The target is a beta/gamma crystallin 'Greek key' domain-containing protein from Clupeocephala.

Target sequence, which may be a single domain of the protein: MFGPTLEAYITMSKQSGGSYKIRIYSRPDFKGQMMELCDDCESTHESFQCRSIQSCNVMEGYWTLYEHPGFLGRQYFMAPGEYRKFTEWGAACATIGSFRRIAEF

Starting nanobody, numbered sequentially rather than by an antibody scheme: QVQLVESGGGSVQAGGSLRLSCAASGKTSSTKLYGWFRQAPGKEREGVAALDARSGSTYYADSVKGRFTVSLDNAKNTVYLQMNSLKPEDTALYYCAAQLVRLVDPLRPSFYLYWGQGTQVTVSA

Predicted starting complex, target first:
Amino acid sequence: MFGPTLEAYITMSKQSGGSYKIRIYSRPDFKGQMMELCDDCESTHESFQCRSIQSCNVMEGYWTLYEHPGFLGRQYFMAPGEYRKFTEWGAACATIGSFRRIAEF
Amino acid sequence: QVQLVESGGGSVQAGGSLRLSCAASGKTSSTKLYGWFRQAPGKEREGVAALDARSGSTYYADSVKGRFTVSLDNAKNTVYLQMNSLKPEDTALYYCAAQLVRLVDPLRPSFYLYWGQGTQVTVSA
Repeated sequence: MFGPTLEAYITMSKQSGGSYKIRIYSRPDFKGQMMELCDDCESTHESFQCRSIQSCNVMEGYWTLYEHPGFLGRQYFMAPGEYRKFTEWGAACATIGSFRRIAEF
Repeated sequence: QVQLVESGGGSVQAGGSLRLSCAASGKTSSTKLYGWFRQAPGKEREGVAALDARSGSTYYADSVKGRFTVSLDNAKNTVYLQMNSLKPEDTALYYCAAQLVRLVDPLRPSFYLYWGQGTQVTVSA
């Protein structure tokens, strides 16, 4: 097993105290369109008209990125940290349709 | 898609009051934030007030805190901005805006996707 499971991320998220903040960017290296969120995004297209997230900074809490809107498709589990290009979270392309906190809310 | 239509703008003397209305339609059940913004001639659009539609939490620019109140009537999907103790520097075109996600900074105009056409407020000395 290489990398934490969803259950491990849930455990780490509970231990981190429940604060959530993520910055998403349309280009690599924290460039392009930017948005800073503290709650789930069900549809990236409807929220900021960008289906491509090429870098992000997970500032607080643990998050899941999803390929499709509605929390569907391939999942990428995100620990706090800087991700300067989409390959750093294991994705083959920058298409992210939704994302949400790893929490019980 | 959220459609927003402002009303209630007008002219008033300093010290007066106005109430702005913003009728929302479309994906109102999915809307997480409503915001009021203003733009005076030659200036950048700035945040005035915002409201979290679920929790009811409110946010105000320092320049209007204590004078302006934002509220939401869920039954009518209408957001209000009560403006009291108006000053000439409050003169601006006022916009209603909406967002389907919660923002770290609810008063930042560039983070809102859905906008109304604006309603003019003019405060004379």

Every structure described here, and every gain, loss or lack of change, is computed rather than measured.

## Alanine at position 100

When Leu100Ala is modeled, the complex with the target is destabilized. In the starting design, Leu100 of the binder's CDR3 loop rests against Glu46 in a target helix, whereas the variant cannot be placed reliably on the target. Glutamate has a nonpolar stretch beneath its charged tip, and alanine may be too short to cover it. The starting design remains the current lead.

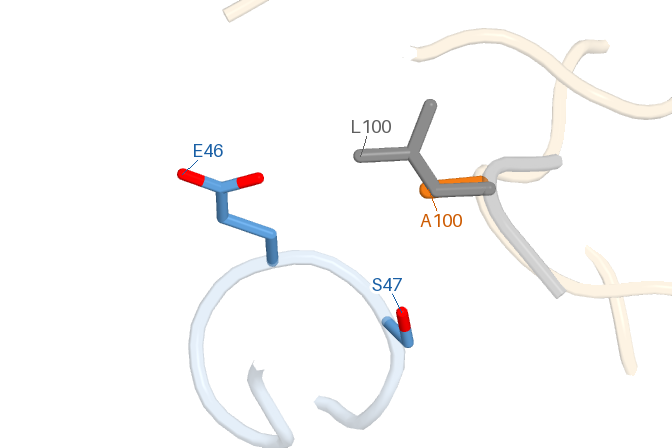
Leu100Ala beside target Glu46 and Ser47, with the old side chain in gray, the new one in orange and target residues in blue. In every panel, a dashed line is a polar contact in that particular model; the description keeps to bonds found in a majority of the models.

## Positions 111 and 113

The Phe111Tyr/Leu113Ile variant is predicted to bind less strongly than the current lead. Both positions belong to CDR3: Phe111 lies on the target's strand residues Met34 and Met35, and Leu113 on its Ser47 and Gln49. The edits add a hydroxyl to one side chain and move the branch of the other toward the backbone. No dependable pose emerges to show which is responsible, and both are dropped.

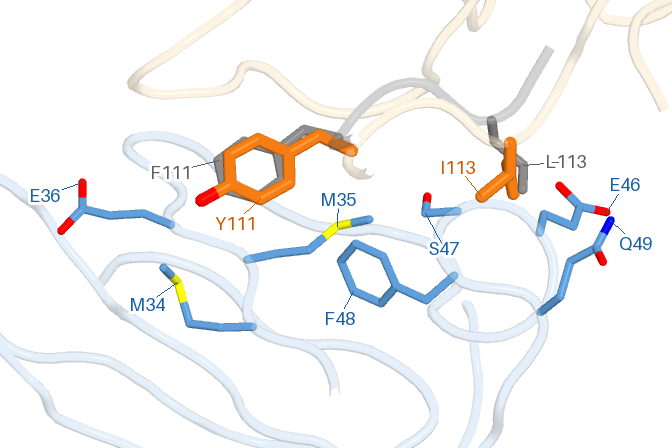
Phe111Tyr/Leu113Ile with target Met34, Met35, Ser47 and Gln49.

## Alanine at position 101

Val101Ala is predicted to reduce affinity and is not kept. Val101, in CDR3, touches the target's Leu37, Cys41 and Ser47, which come from a strand, a loop and a helix. The variant's placement is uncertain, but losing both branches of valine plausibly leaves this junction underfilled.

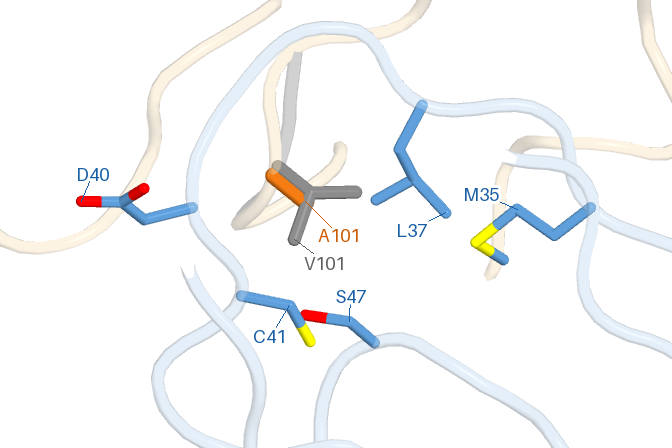
Val101Ala with target Leu37, Cys41 and Ser47.

## Alanine at position 104

In the model, Val104Ala looks like a worse binder than the current lead. Val104 of CDR3 forms a backbone-to-backbone hydrogen bond with target Glu36 and nestles against Lys21, Glu36 and Leu37, all strand residues. Alanine could make the same bond, yet no convincing pose is found, which suggests that the side chain matters too. Valine stays.

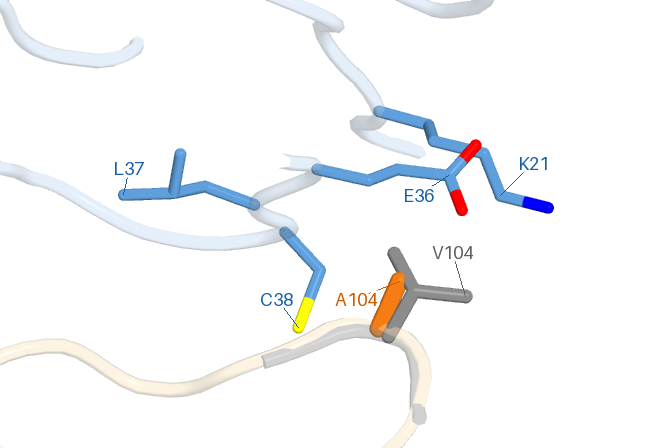
Val104Ala with target Lys21, Glu36 and Leu37.

## Arginine at 100, phenylalanine at 113

When Leu100Arg/Leu113Phe is modeled, the complex is strongly destabilized. The two leucines cover the target's Glu46, Ser47 and Gln49, while their bulkier replacements yield no trustworthy pose. Arginine might seem a natural partner for Glu46, but the binder's Lys27, in CDR1, already forms a salt bridge there. The edits cannot be judged separately, and neither is retained.

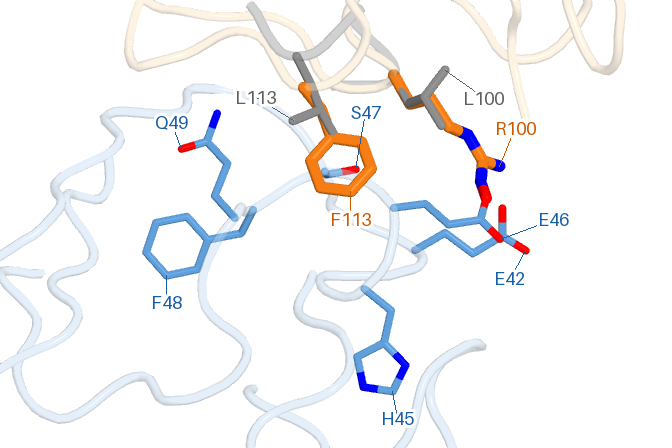
Leu100Arg/Leu113Phe with target Glu46, Ser47 and Gln49.

## Phenylalanine at 100, tyrosine at 113

The Leu100Phe/Leu113Tyr variant is expected to bind about as strongly as the current lead. Phe100 keeps the contact with target Glu46, and Tyr113 extends beyond Ser47 and Gln49 to reach Glu46 and Phe48. Elsewhere, the binder's Phe111 gains contact with Glu36, while its Lys27 no longer lies against Glu46. This pair of rings seems to fit without net benefit, so the current lead is unchanged.

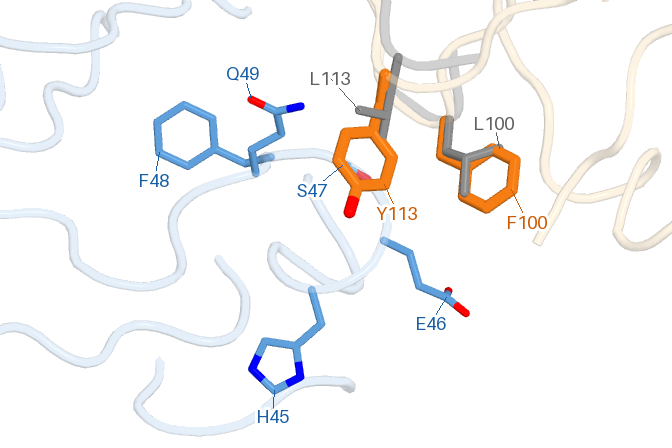
Leu100Phe/Leu113Tyr with target Glu46, Ser47, Phe48 and Gln49.

## Threonine at position 101

Val101Thr is predicted to enhance affinity. Threonine has nearly the shape of valine, with a hydroxyl in place of one methyl group. It stays against target Leu37, gives up Cys41 and Ser47, and forms a hydrogen bond to the backbone of Asp40. The binder's Gln99 now also rests on Ser47, although its Arg54, in CDR2, loses a salt bridge with Asp39.

The gain probably comes from satisfying a polar backbone group in the target loop without adding bulk. This variant becomes the current lead.

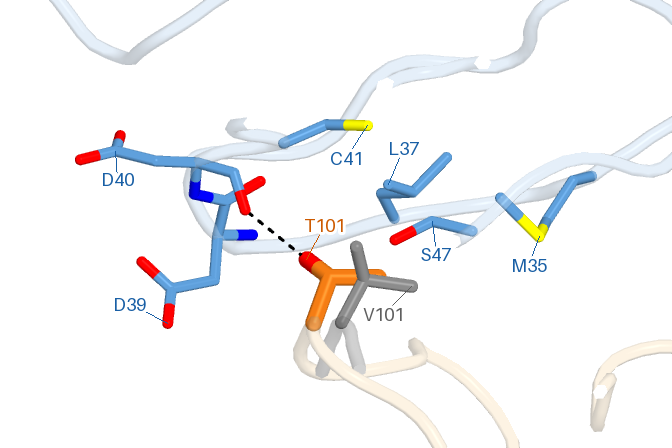
Val101Thr with target Leu37, Asp40, Cys41 and Ser47.

## Phenylalanine at position 103

In the model, Leu103Phe looks like a much worse binder than the current lead. Leu103, in CDR3, sits on target Met35, whereas the phenylalanine ring meets Leu37 and Phe48 instead. The binder's Thr101 gains contact with Phe48, but its Val104 loses Leu37 and its Gln1 loses Glu46. The ring appears to find new hydrophobic partners by disturbing the surrounding fit, and it is discarded.

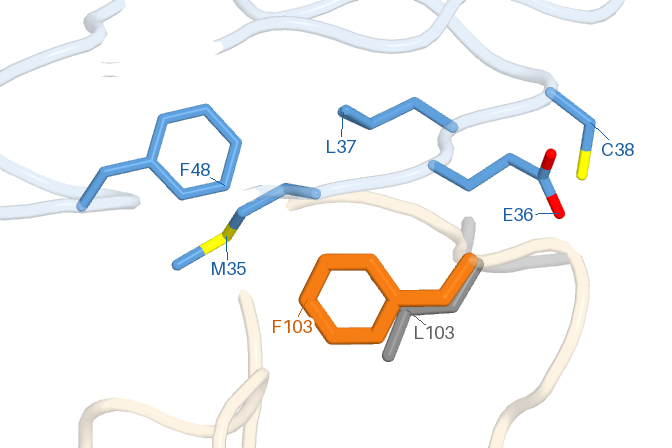
Leu103Phe with target Met35, Leu37 and Phe48.

## Positions 32 and 111

When Lys32Asp/Phe111Leu is modeled, the complex is greatly destabilized. In the current lead, Lys32 of CDR1 forms a salt bridge with target Asp39, and Phe111 spans Met34, Met35 and Glu36. The variant has no reliable pose. Aspartate would be expected to repel this acidic loop, but the simultaneous loss of the ring at 111 prevents a firm attribution. Neither edit goes forward.

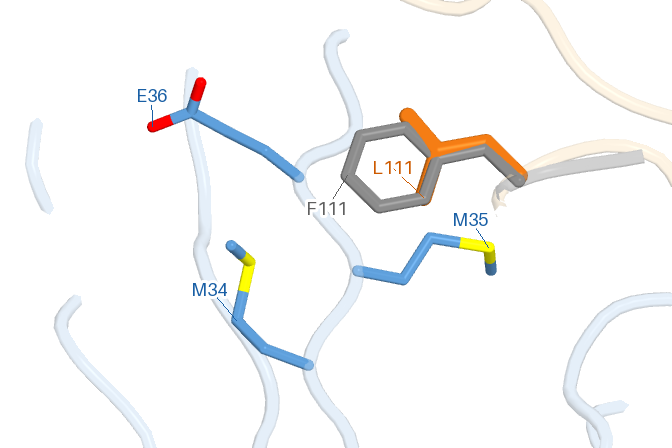
Phe111Leu with target Met34, Met35 and Glu36, the variant being laid onto the earlier design's pose.

## Asparagine at 101, leucine at 111

The Thr101Asn/Phe111Leu variant is predicted to bind far less strongly than the current lead, and it is set aside. Its position on the target is unresolved. Asparagine can form hydrogen bonds, but it lacks the compact branching that may let Thr101 touch target Leu37 while bonding to Asp40. Phe111Leu is shared with the preceding variant and could contribute to both losses, although it is never tested alone.

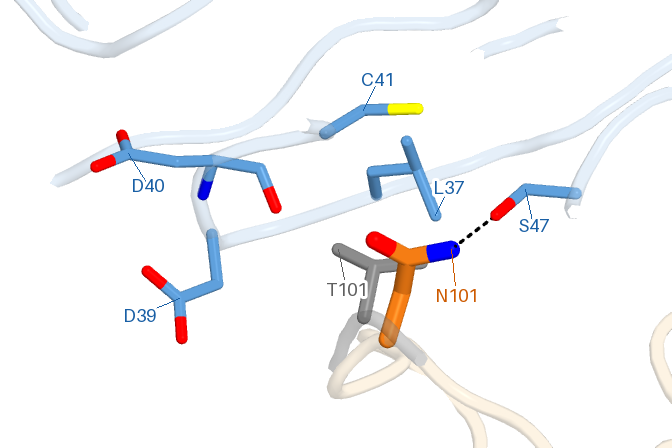
Thr101Asn with target Leu37, Asp40 and Cys41.

## Valine at 101, phenylalanine at 113

Thr101Val/Leu113Phe is predicted to reduce affinity. The restored valine touches target Leu37 and Cys41 but cannot hydrogen-bond to Asp40, while Phe113 spreads from Glu46 to Gln49. The binder also loses the contact of Gln1 with Glu46, the salt bridge of Lys32 with Asp39, and the backbone hydrogen bond of Arg102 with Cys38. Undoing the threonine edit could explain the decline, and the wider reach of Phe113 does not offset it. The current lead stands.

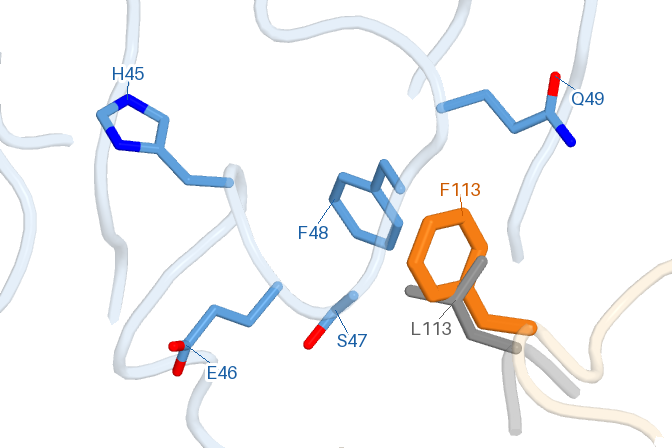
Leu113Phe with target Glu46, Ser47, Phe48 and Gln49.

## Positions 102 and 104

In the model, Arg102Leu/Val104Phe looks like a far poorer binder than the current lead. Arg102, in CDR3, bonds backbone to backbone with target Cys38 and forms a salt bridge with Asp39, against which it also lies. Leucine removes that charge, while phenylalanine adds bulk where Val104 meets Lys21, Glu36 and Leu37. Either could explain why no credible pose is obtained, and both are dropped.

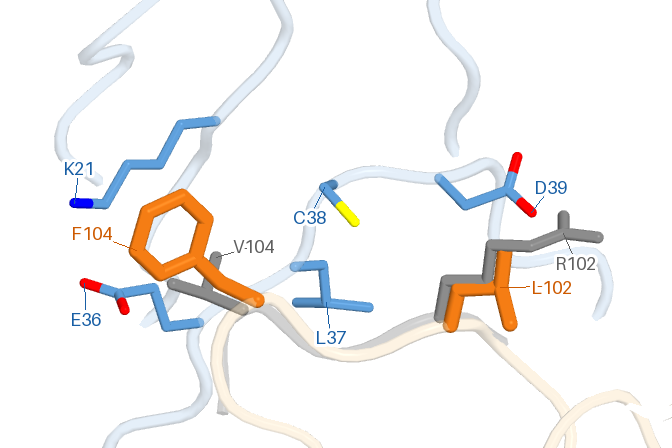
Arg102Leu/Val104Phe with target Lys21, Glu36, Leu37, Cys38 and Asp39.

## Phenylalanine at position 114

When Tyr114Phe is modeled, the complex is strongly destabilized. Tyr114, at the end of CDR3, forms a hydrogen bond to the backbone of target Glu46. The edit removes only the hydroxyl, yet the binder can no longer be positioned with any certainty. That bond therefore appears to be an important anchor on the helix, and tyrosine is retained.

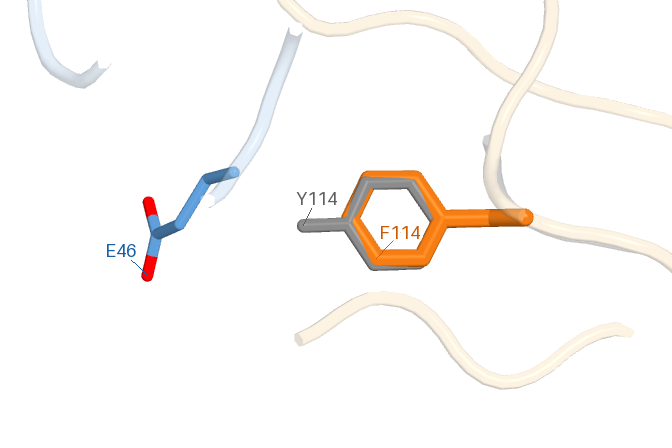
Tyr114Phe beside target Glu46.

## Glutamine at 111, alanine at 113

The Phe111Gln/Leu113Ala variant is expected to bind more strongly than the current lead. Where phenylalanine simply lay across the target strand, Gln111 forms hydrogen bonds to the backbone of Met34 and Glu36 while staying against Met35. Ala113 keeps the contact with Ser47, and its backbone now hydrogen-bonds to Gln49.

An amide can both donate and accept hydrogen bonds, which suits an exposed strand edge, and the small alanine may let the binder's main chain approach more closely. The credit cannot be divided between them. Both edits join Val101Thr in the new current lead.

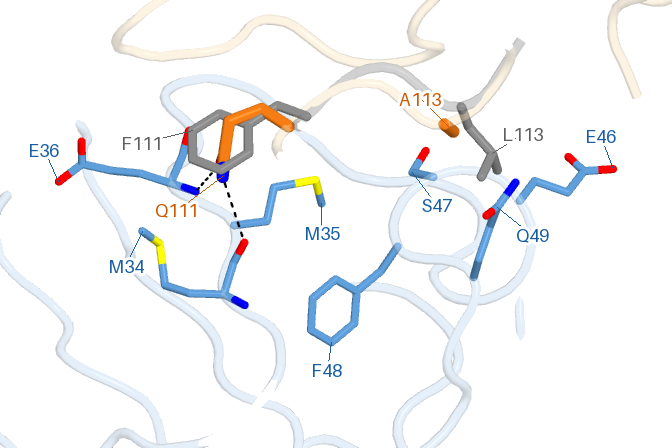
Phe111Gln/Leu113Ala with target Met34, Met35, Glu36, Ser47 and Gln49.

## Histidine at position 104

Val104His is predicted to reduce affinity sharply and is not adopted. Valine's contacts with target Lys21, Glu36 and Leu37 give way to a model too uncertain to interpret. Histidine is larger and more polar, and it probably fits poorly where the two backbones pair.

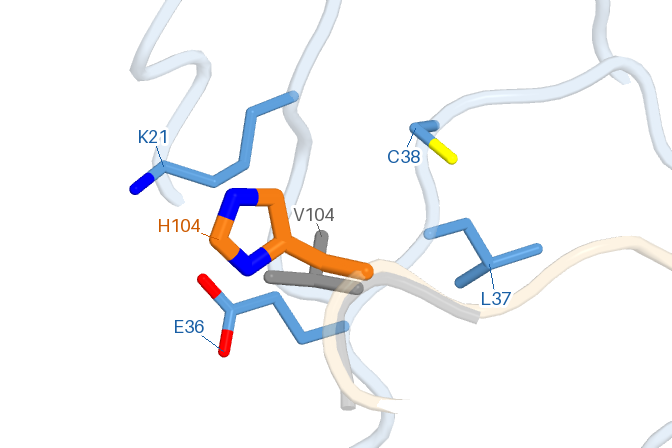
Val104His with target Lys21, Glu36 and Leu37.

## Isoleucine at position 103

In the model, Leu103Ile looks like a better binder than the current lead. Leucine rests on target Met35, whereas isoleucine only grazes the stretch from Met35 to Cys38, so the contacts do not explain the gain. One possibility is that isoleucine, branched next to the backbone, favors an extended conformation between Arg102 and Val104, both of which bond to the target's main chain. The edit is carried into the current lead.

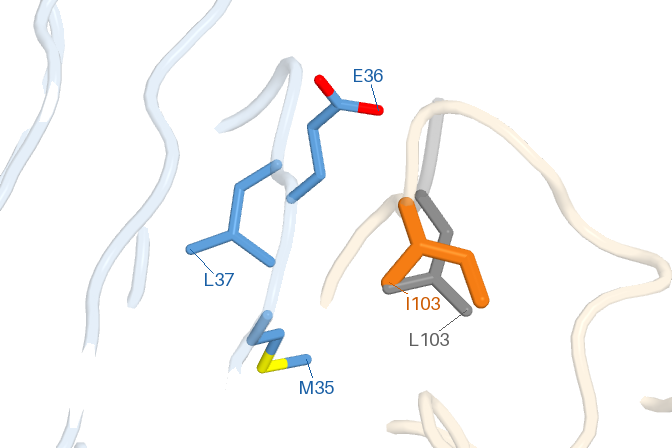
Leu103Ile with target Met35, Glu36 and Leu37.

## Serine at position 104

When Val104Ser is modeled, the complex is greatly destabilized. Serine preserves the backbone pairing and the contact with target Glu36, and even adds a hydrogen bond to that residue. However, it loses Lys21 and Leu37, and the binder's Gln99 parts from Met35. A hydroxyl seems a poor substitute for valine's nonpolar branches here, and the current lead is kept.

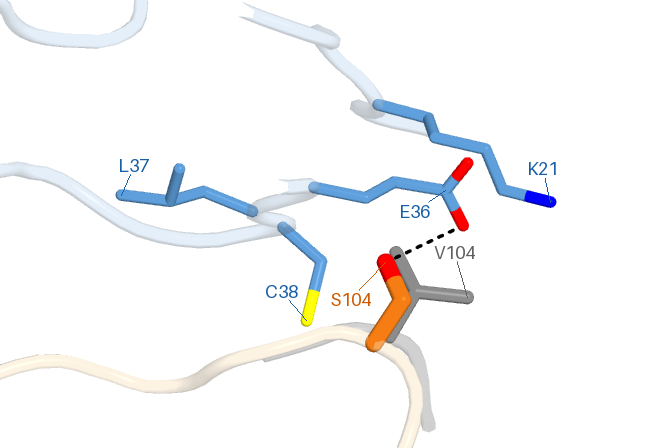
Val104Ser with target Lys21, Glu36 and Leu37.

## Lysine at position 101

The Thr101Lys variant is expected to bind much less strongly than the current lead. Although the nearby target loop is acidic, lysine produces no dependable pose. Its long chain is probably unable to reproduce threonine's close fit against target Leu37 and the Asp40 backbone. Threonine stays.

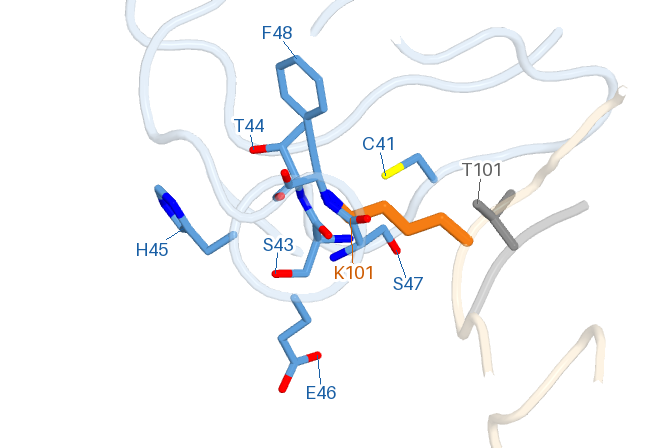
Thr101Lys with target Cys41, Glu46, Ser47 and Phe48, the variant being laid onto the earlier design's pose.

## Phenylalanine at position 104

Val104Phe is predicted to cause a large loss of affinity and is rejected. The variant has no well-defined placement, plausibly because the ring is too large for valine's site against target Lys21, Glu36 and Leu37. This edit may thus suffice to explain the earlier result for Arg102Leu/Val104Phe, leaving the effect of Arg102Leu unknown.

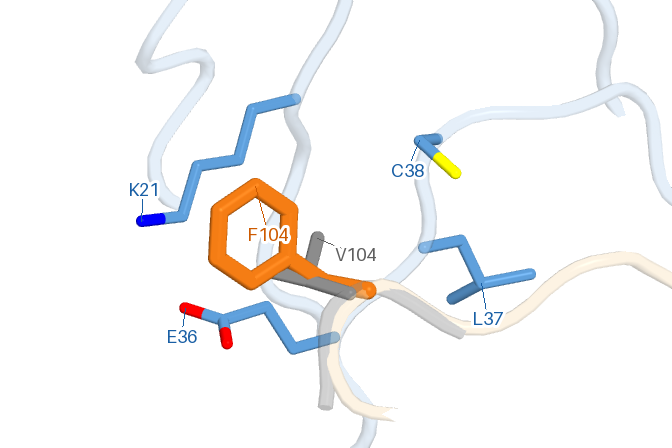
Val104Phe with target Lys21, Glu36 and Leu37.

## What the predictions favor

The best design overall is Val101Thr/Leu103Ile/Phe111Gln/Leu113Ala. It is predicted to bind far better than the starting nanobody, and its interface is modeled with confidence.

Final sequence: QVQLVESGGGSVQAGGSLRLSCAASGKTSSTKLYGWFRQAPGKEREGVAALDARSGSTYYADSVKGRFTVSLDNAKNTVYLQMNSLKPEDTALYYCAAQLTRIVDPLRPSQYAYWGQGTQVTVSA

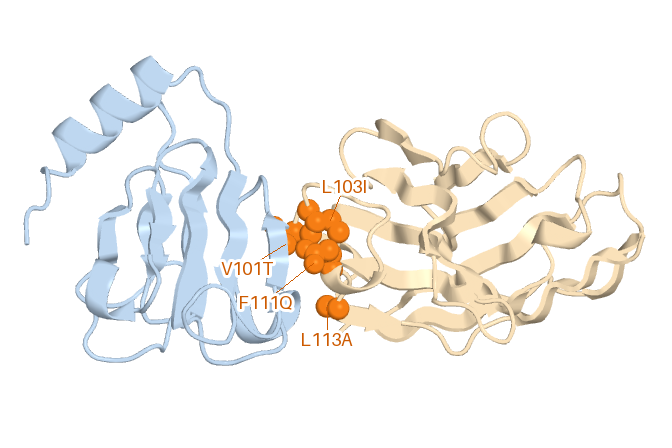
The final complex, with the target in pale blue, the binder in pale orange and the side chains that differ from the start as orange spheres.

The predictions favor a CDR3 that hydrogen-bonds to the target's exposed backbone: Gln111 to Met34 and Glu36, Val104 to Glu36, Arg102 to Cys38, Thr101 to Asp40, Tyr114 to Glu46 and Gln99 to Ser47. Positive side chains complement the acidic surface, with the binder's Lys32 and Arg102 at Asp39 and its Lys27 at Glu46, although none is edited in isolation.

At the center of the loop, side chains branched next to the backbone fare best: threonine at 101, isoleucine at 103 and valine at 104. Position 100 appears to need enough nonpolar bulk to cover target Glu46, and position 114 needs its tyrosine hydroxyl. Glutamine at 111 and alanine at 113 are favored as a pair.

The models argue against alanine at 100 or 101, lysine at 101 and phenylalanine at 103 or 114, and against every replacement tried at 104, whether smaller, larger or more polar. On this target, a wider contact surface brings no predicted benefit by itself, and polar groups appear to help where they reach the backbone without spoiling the surrounding fit.